# An antibody Fv against the helical face of an acyl carrier protein

The surface covered by this antibody Fv was a helix and its neighbouring loops on an acyl carrier protein from Rhodospirillaceae. Hydrophobic side chains lay among acidic ones along the helix, and the loop that followed carried further acids and a tyrosine.

Target sequence: MSDVESKIYDIIVEKTNIDRAKLTREASLSELEISSLDFVEIVFAVEEEFDIEVPYNANTQDQDFKALGDIVGAVEKLVEERG

Starting Fv: VH: EVQLVESGGGLVQPGGSLRLSCAASGFTFSKAFMNWVRQAPGKGLEWVGEILTKRRKYTTHYAESVKGRFTISRDDSKNSLYLQMNSLKTEDTAVYYCARNLSGLYALLEDALKSNPWGQGTTVTVSS VL: DIVMTQTPLSLSVTPGQPASISCKSSQSVESGIGIIFLNWVLQKPGQSPQRLIYEASKRISGVPDRFSGSGSGTDFTLKISRVEAEDVGVYYCMQSLSYPTFGQGTKLEIK

Folding the sequences together gives this model.
């Protein structure tokens, strides 16, 4: 498990109280049932933790995220690109 | 309590310039996206533009109708938002509101959902 | 720009009767993560705008439950089950997926 992945899961547990054991790259986002409010707080906590800018620009097409690994991968890519 | 107070409105001739200010309190101004929205007399609401946070390099975006003529700026040390309006036209006559966190995920923050994101407005009249 | 189209533009309602306002967007206002960026905003006479509904159907705290929002994709509806005198004003749908855009507004009056 990468440091990025582990820190993201710590943030999710802190913000949602979801059982850490349920957090894997394969975990379905729909089955985790993260509320929109919690999701927003998770995103901003991730931005602060990794000093990155998560794209949310209105003119950018969003990707469909289905599993937690999709989010983890996107963040890992942003951290790598920050340099 | 969140407060946004616009000032600097007035009467100006076509081709003139005017600078609006918005004083903010009751929230962490430096972490908020800030917006200008206007409303012409008897008309609906029209977004004018936004300025992002320092983390986002203070990036600005503008409605096409004002691009090149209006400039949004902010001073986080003074909790203040500004709108510089140049080359004013009669169609710029409106009440101008400042507002925080109107779009994207920022509009869904718990703080944004609990308070009115709009100020009280300042009136700009562009007339000969 | 995402164009928002409201109908009707004016509505005159007997107190206690229902009201319904339609809003159509020129493209989907739902993000890839399933959040619907559709809001309903009320501007009461002489006041600044205030948000009533977010995510198409969720009420802002303090908004009476006679207000309900529904819809998905590009078609959205605001309903007021029993209109009261304090409900007068102009109702706007607003998308917040991108740079905000507003419908033309629906003026609600009591007859």

Residues are numbered sequentially along each chain, without an antibody numbering scheme. Binder residues are marked heavy or light, and all others belong to the target. All structures and outcomes were computed predictions of the interface, untested by experiment.

At the start, heavy Leu105, Leu108 and Leu109 in CDR-H3 covered the patch formed by target Val40, Val43 and Phe44. In CDR-H2, heavy Arg55 and Arg56 paired with target Asp51 and Glu47, respectively, while the light chain reached target Ser36, Phe39 and Asn59. Each round was built on, and compared with, the best design so far, called the working design.

## Round 1: heavy Arg55Ala + heavy Arg56Lys + heavy Leu109Tyr

Predicted affinity decreased with these three mutations. Heavy Ala55 could not maintain the salt bridge to Asp51. Heavy Lys56 still paired with Glu47 but lost Tyr56 and the hydrogen bond to the Val54 backbone, and heavy Tyr109 kept Phe44 while leaving Val40. Any of these losses might have contributed, and the set was discarded.

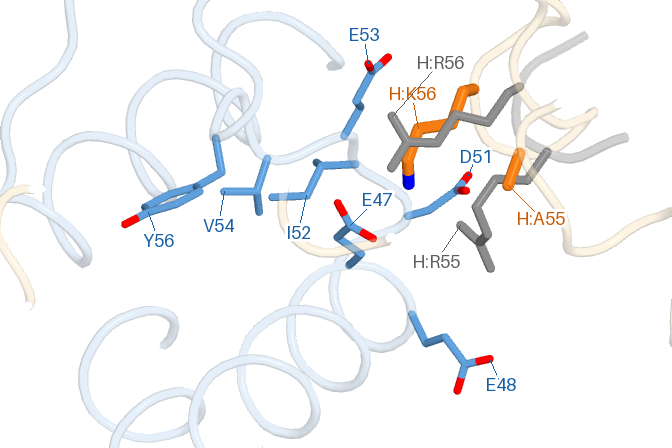
Heavy Arg55Ala and Arg56Lys near target Glu47, Asp51 and Val54, with old side chains gray, new ones orange and target residues blue. Only one of the repeated predictions is pictured each time, with dashes for its possible hydrogen bonds; only those that persist from model to model count as bonds in the text.

## Round 2: heavy Ser103Phe

Phenylalanine at this CDR-H3 position left predicted affinity about the same. The serine had only grazed Tyr56, whereas the ring rested against Tyr56 and Asn57. Heavy Arg56 meanwhile lost touch with Tyr56. The added surface brought no evident benefit, so serine stayed.

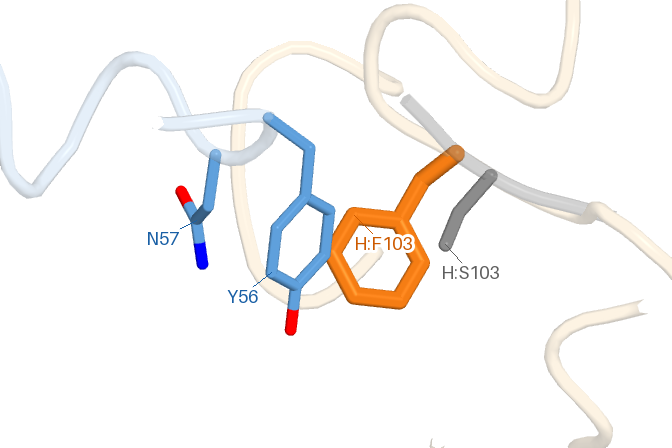
Heavy Ser103Phe beside target Tyr56 and Asn57.

## Round 3: light Tyr99Phe

Removing this CDR-L3 hydroxyl made little difference to predicted affinity. The ring still lay against Asn59, and a backbone hydrogen bond to that residue appeared, while heavy Arg56 again left Tyr56. The hydroxyl seemed dispensable, but the mutation was not adopted.

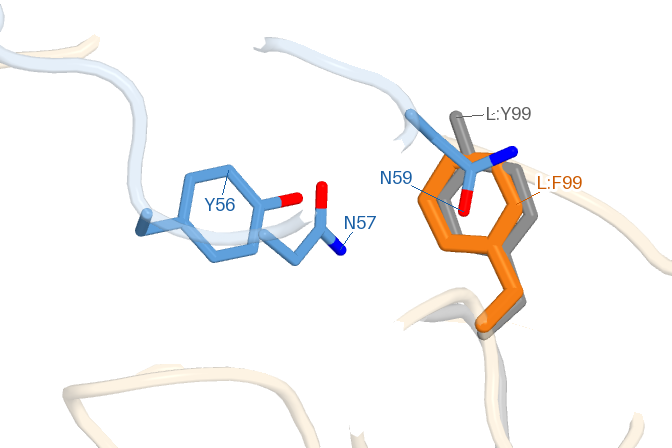
Light Tyr99Phe near target Tyr56, Asn57 and Asn59, with the old binder laid onto the new pose.

## Round 4: heavy Arg56Trp

With tryptophan replacing this arginine, predicted affinity decreased. The variant could not be placed reliably on the target, so its contacts were unknown. An uncharged indole cannot form the salt bridge that arginine had made with Glu47, which was one plausible cost. Arginine was retained.

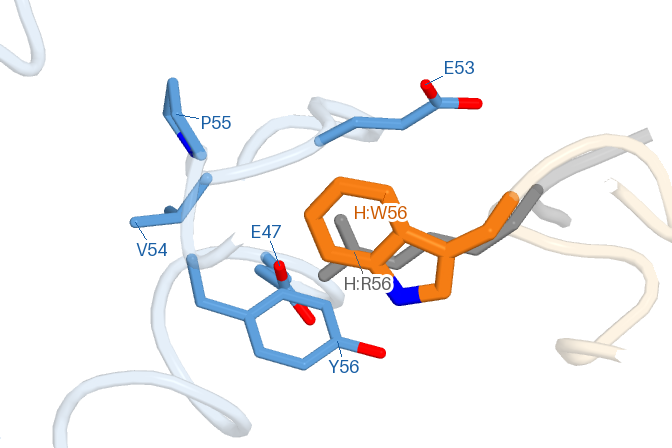
Heavy Arg56Trp laid onto the earlier design's pose, near target Glu47, Glu53 and Val54.

## Round 5: heavy Arg56Lys + heavy Leu105Ile + light Gly32Tyr

Together these mutations decreased predicted affinity and were set aside. Heavy Lys56 preserved the arginine's partners except Tyr56, and heavy Ile105 covered Val40 and Val43 as leucine had. In CDR-L1, light Tyr32 settled against Phe65, which glycine had only brushed, but light Tyr99 lost Asn59. The contacts pointed to no single cause.

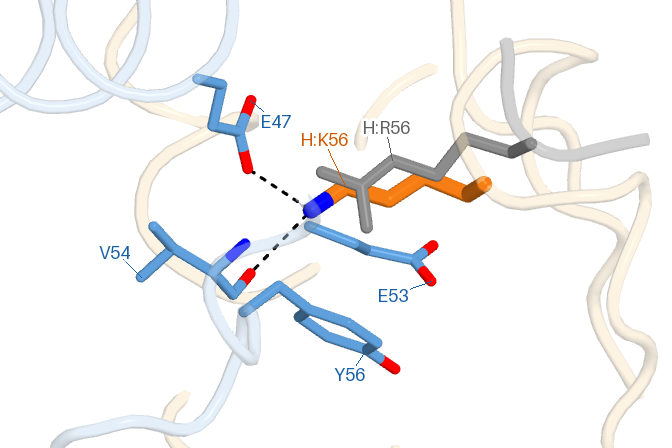
Heavy Arg56Lys with target Glu47, Glu53, Val54 and Tyr56.

## Round 6: heavy Arg56Lys + heavy Leu105Phe + light Tyr99Leu

A decrease in predicted affinity also followed this combination. Heavy Phe105 kept Val40 and exchanged Val43 for Phe39, Phe44 and Ala58, while heavy Arg55 gained Glu47 and heavy Leu113 gained Leu37. Losses along the target loop may have outweighed these gains: heavy Lys56 left Glu53 and Tyr56, heavy Tyr106 left Tyr56, and light Leu99 no longer held Asn59. The working design was unchanged.

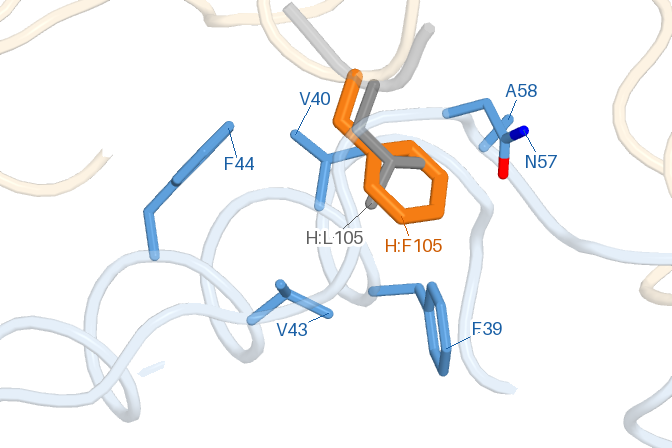
Heavy Leu105Phe among target Phe39, Val40, Val43, Phe44 and Ala58.

## Round 7: heavy Arg55Val

Predicted affinity held roughly steady with valine here, and the mutation was not kept. The Asp51 salt bridge gave way to a glancing contact with Glu53. Elsewhere, heavy His61 gained a hydrogen bond to Tyr56, heavy Arg56 left that ring, and light Lys58 lost its bond to Ser36. The Asp51 bridge therefore appeared modest in value or readily compensated.

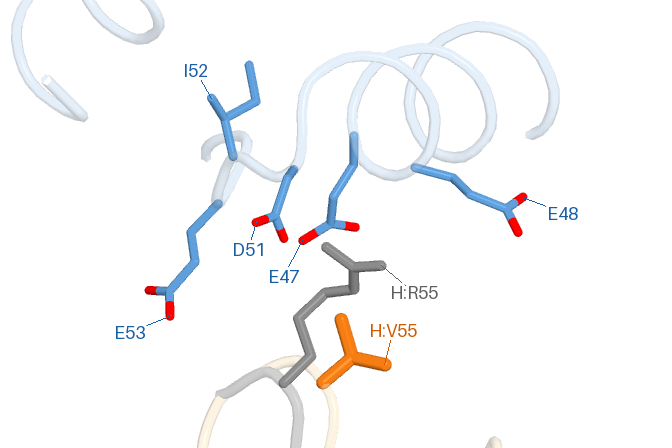
Heavy Arg55Val near target Glu47, Asp51 and Glu53.

## Round 8: heavy Arg56Lys

On its own, this conservative mutation decreased predicted affinity and was rejected. Lysine retained Glu47, Glu53 and the Val54 backbone, even adding a backbone hydrogen bond with Glu53, and heavy Glu50 bonded to Asn59. However, both heavy Lys56 and heavy Tyr106 lacked the earlier contact with Tyr56.

Heavy Arg56 had left Tyr56 in neutral rounds too, so that loss alone was a poor explanation. Arginine's broad, flat guanidinium may have fitted this site better than lysine's compact ammonium group. The same mutation could have contributed in rounds 1, 5 and 6.

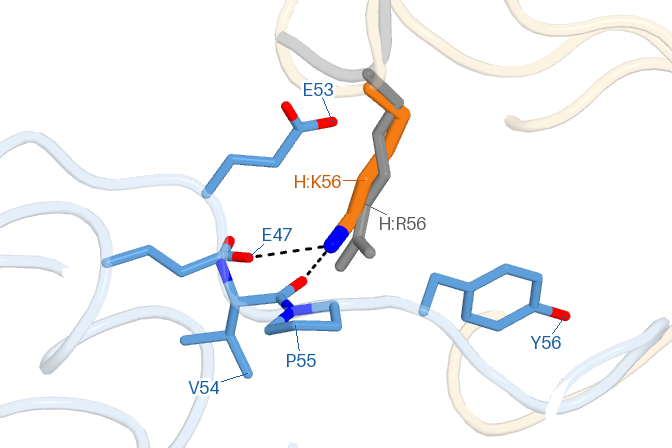
Heavy Arg56Lys near target Glu47, Glu53, Val54 and Tyr56, with the old binder laid onto the new pose.

## Round 9: heavy Arg56Leu + heavy Leu108Tyr + light Ser98Arg

Predicted affinity decreased for this trio, which was dropped. No trustworthy model of the complex emerged. Previously, heavy Leu108 had rested on Val40 and light Ser98 had skimmed Ala58 and Asn59. Removing the charge at heavy position 56 was a reasonable suspect, although crowding by the other two side chains remained possible.

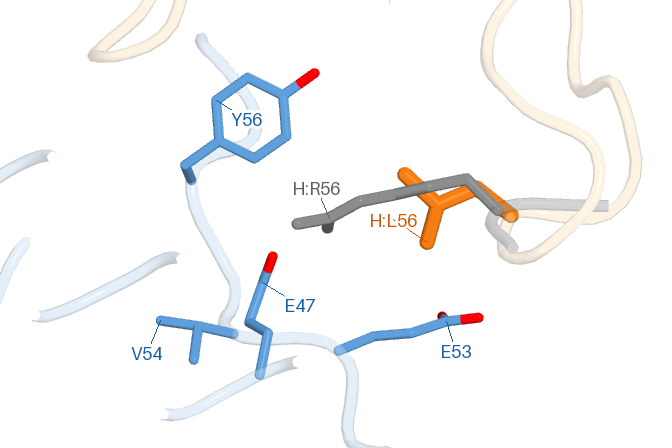
Heavy Arg56Leu laid onto the earlier design's pose, beside target Glu47, Glu53 and Tyr56.

## Round 10: heavy Gly104Leu + heavy Leu108Ile + light Lys58Gln

These mutations produced a large decrease in predicted affinity and were not retained. The binding geometry was too uncertain to explain it. In the working design, heavy Gly104 lay just within reach of Tyr56, heavy Leu108 met Val40, and light Lys58 bonded to Ser36. Replacing a flexible glycine or adding a β-branched residue might have distorted CDR-H3.

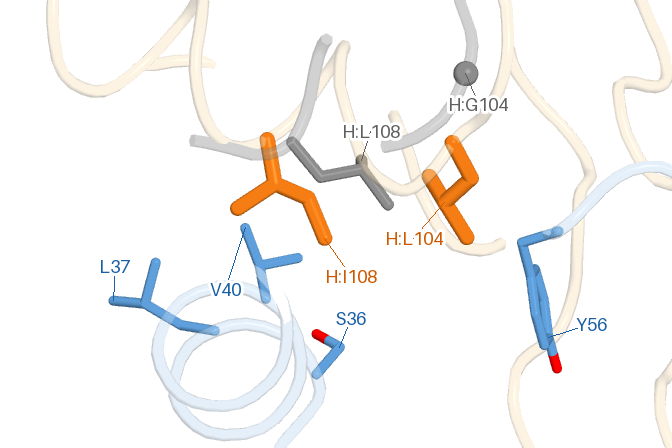
Heavy Gly104Leu and Leu108Ile with target Ser36, Leu37, Val40 and Tyr56.

## Round 11: heavy Tyr106Leu + heavy Leu108Ala + light Gly32Pro

Predicted affinity decreased sharply, so the starting Fv remained the working design. Again, no dependable contacts could be assigned. The heavy mutations shrank side chains that had met Tyr56 and Val40, and proline restricted the CDR-L1 backbone near Asp64 and Phe65. Heavy Leu108 had now changed in three unsuccessful variants, but never alone.

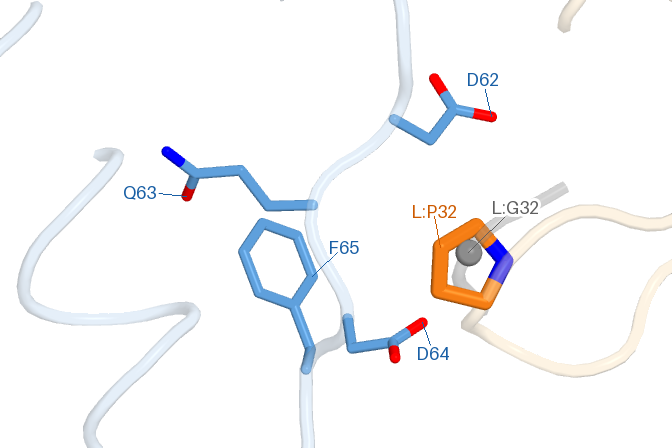
Light Gly32Pro laid onto the earlier design's pose, near target Asp64 and Phe65.

## Round 12: heavy Tyr106Thr + heavy Glu110Lys + light Ser31Arg

Predicted affinity increased, and all three mutations entered the working design. Heavy Glu110 had placed a negative charge close to Glu41. Lysine instead formed a salt bridge with Asp38, lay along Glu41 and made a backbone hydrogen bond with it. Heavy Thr106 met Phe44 where tyrosine had met Tyr56, and light Arg31 brushed Ala58 where serine had no stable partner.

Heavy Arg55, Leu105 and Leu108 also gained target Glu47, Phe44 and Leu37, respectively, while heavy Arg56 left Tyr56. Turning repulsion into attraction was an appealing explanation, but the charge reversal was never tested separately.

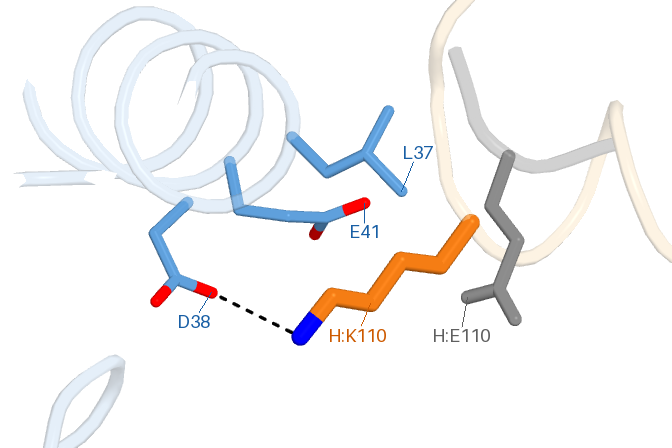
Heavy Glu110Lys beside target Leu37, Asp38 and Glu41.

## Round 13: heavy Leu113Arg + light Gly32Asp + light Glu55Leu

Against the new working design, this set greatly decreased predicted affinity and was discarded. Heavy Arg113 traded Leu37 for a salt bridge with Glu41. Light Asp32 paired with Lys66 but approached the like charge of Asp64, which light Arg31 also engaged. Light Leu55 still touched Ser36 without the glutamate's hydrogen bond.

The binder shifted, and heavy Thr106, Leu108 and Leu109 lost target Phe44, Leu37 and Val40, respectively. New salt bridges apparently could not make up for a poorer fit along the helix.

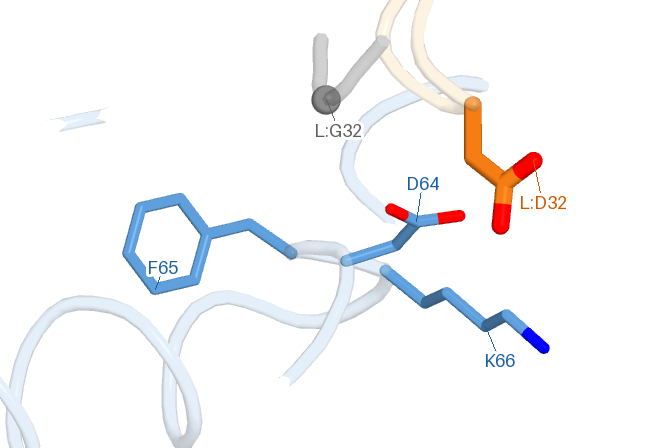
Light Gly32Asp near target Asp64, Phe65 and Lys66, with the old binder laid onto the new pose.

## Round 14: heavy Leu105Met

Methionine at this CDR-H3 position increased predicted affinity and was carried forward. Leucine had contacted Val40, Phe44 and Tyr56 in the working design. Methionine kept these, added Phe39 and Val43, and formed a main-chain hydrogen bond with the Tyr56 backbone. Its flexible, unbranched side chain probably followed the hydrophobic surface more closely. Because it was made alone, this mutation could be credited with the gain.

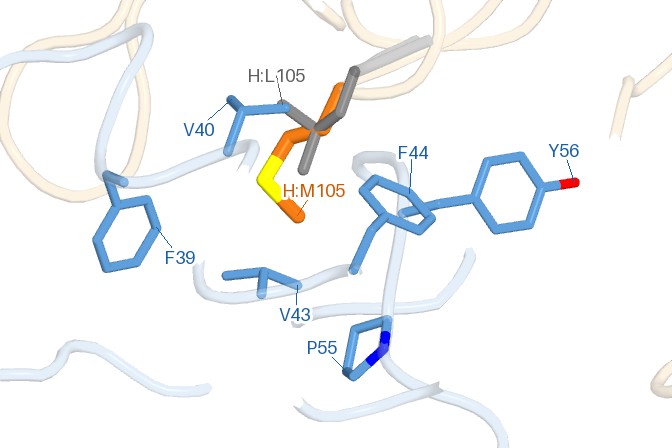
Heavy Leu105Met among target Phe39, Val40, Val43, Phe44 and Tyr56.

## Round 15: light Ile35Asn + light Lys58Gly + light Ser98Arg

A steep decrease in predicted affinity ruled out these mutations. Light Asn35 bonded to the Ser36 backbone but gave up isoleucine's packing against Ser36 and Phe39. Light Gly58 lost only a marginal contact with Ser36, whereas light Arg98 lost serine's hydrogen bond to Asn59 and found no replacement. The effects seemed to spread across the interface, since heavy Glu50 and Met105 lost their hydrogen bonds to target Tyr56, and heavy Leu52 left it too.

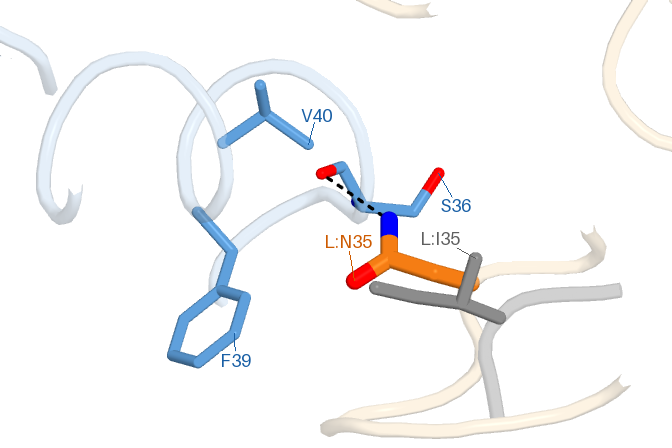
Light Ile35Asn with target Ser36, Phe39 and Val40.

## Round 16: heavy Arg56Glu + light Tyr54Met + light Leu97Phe

Predicted affinity decreased by a wide margin, and the working design stood. Heavy Glu56 faced the negative charges of Glu47 and Glu53, having lost both the salt bridge and the Val54 hydrogen bond. In the framework, light Met54 scarcely reached Leu37, which tyrosine had covered, while light Phe97 preserved leucine's contacts with Ala58. Heavy Leu108 also lost Leu37, among other rearrangements. Repulsion was a likely contributor, although it was not isolated.

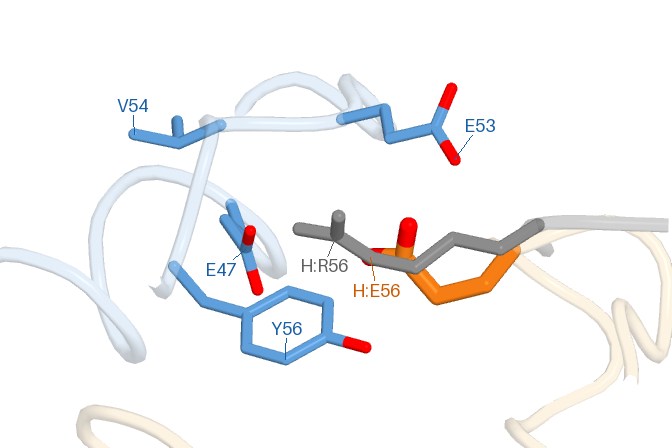
Heavy Arg56Glu beside target Glu47, Glu53, Val54 and Tyr56.

## The resulting Fv

The best design came from round 14 and carried heavy Leu105Met + heavy Tyr106Thr + heavy Glu110Lys + light Ser31Arg. Its predicted affinity was far higher than that of the starting Fv, although its interface was modelled with only moderate confidence.

Final Fv: VH: EVQLVESGGGLVQPGGSLRLSCAASGFTFSKAFMNWVRQAPGKGLEWVGEILTKRRKYTTHYAESVKGRFTISRDDSKNSLYLQMNSLKTEDTAVYYCARNLSGMTALLKDALKSNPWGQGTTVTVSS VL: DIVMTQTPLSLSVTPGQPASISCKSSQSVERGIGIIFLNWVLQKPGQSPQRLIYEASKRISGVPDRFSGSGSGTDFTLKISRVEAEDVGVYYCMQSLSYPTFGQGTKLEIK

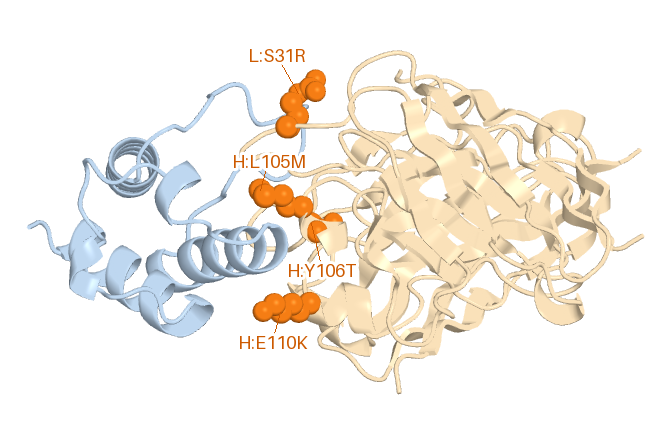
The whole final complex, with the target pale blue, the binder pale orange and side chains that differ from the start shown as orange spheres.

## What the predictions favored

The predictions favored a hydrophobic CDR-H3 fitted closely to the target helix. Flexible methionine suited heavy position 105, spanning Phe39, Val40, Val43, Phe44 and Tyr56. Leucines at heavy positions 108, 109 and 113 together covered Leu37, Val40 and Phe44.

Around this core, they favored well-placed positive charge. Heavy position 56 did best with arginine, which engaged Glu47 and the Val54 backbone, and even lysine fell short. Lysine at heavy position 110 complemented Asp38 and Glu41, though its evidence was shared with heavy Thr106 and light Arg31. Heavy positions 55 and 103 and light position 99 each tolerated the single mutation tried.

The preferred design also surrounded target Tyr56 with heavy Phe33, Glu50 and Leu52. It kept light Ile35 against Phe39, light Tyr54 against Leu37, and hydrogen bonds from light Glu55 to Ser36 and from light Ser98 to Asn59, although none of these was tested alone. The predictions disfavored combinations that placed an acid beside Glu47, exchanged hydrophobic packing for polar contacts, or replaced the loop glycines at heavy position 104 and light position 32.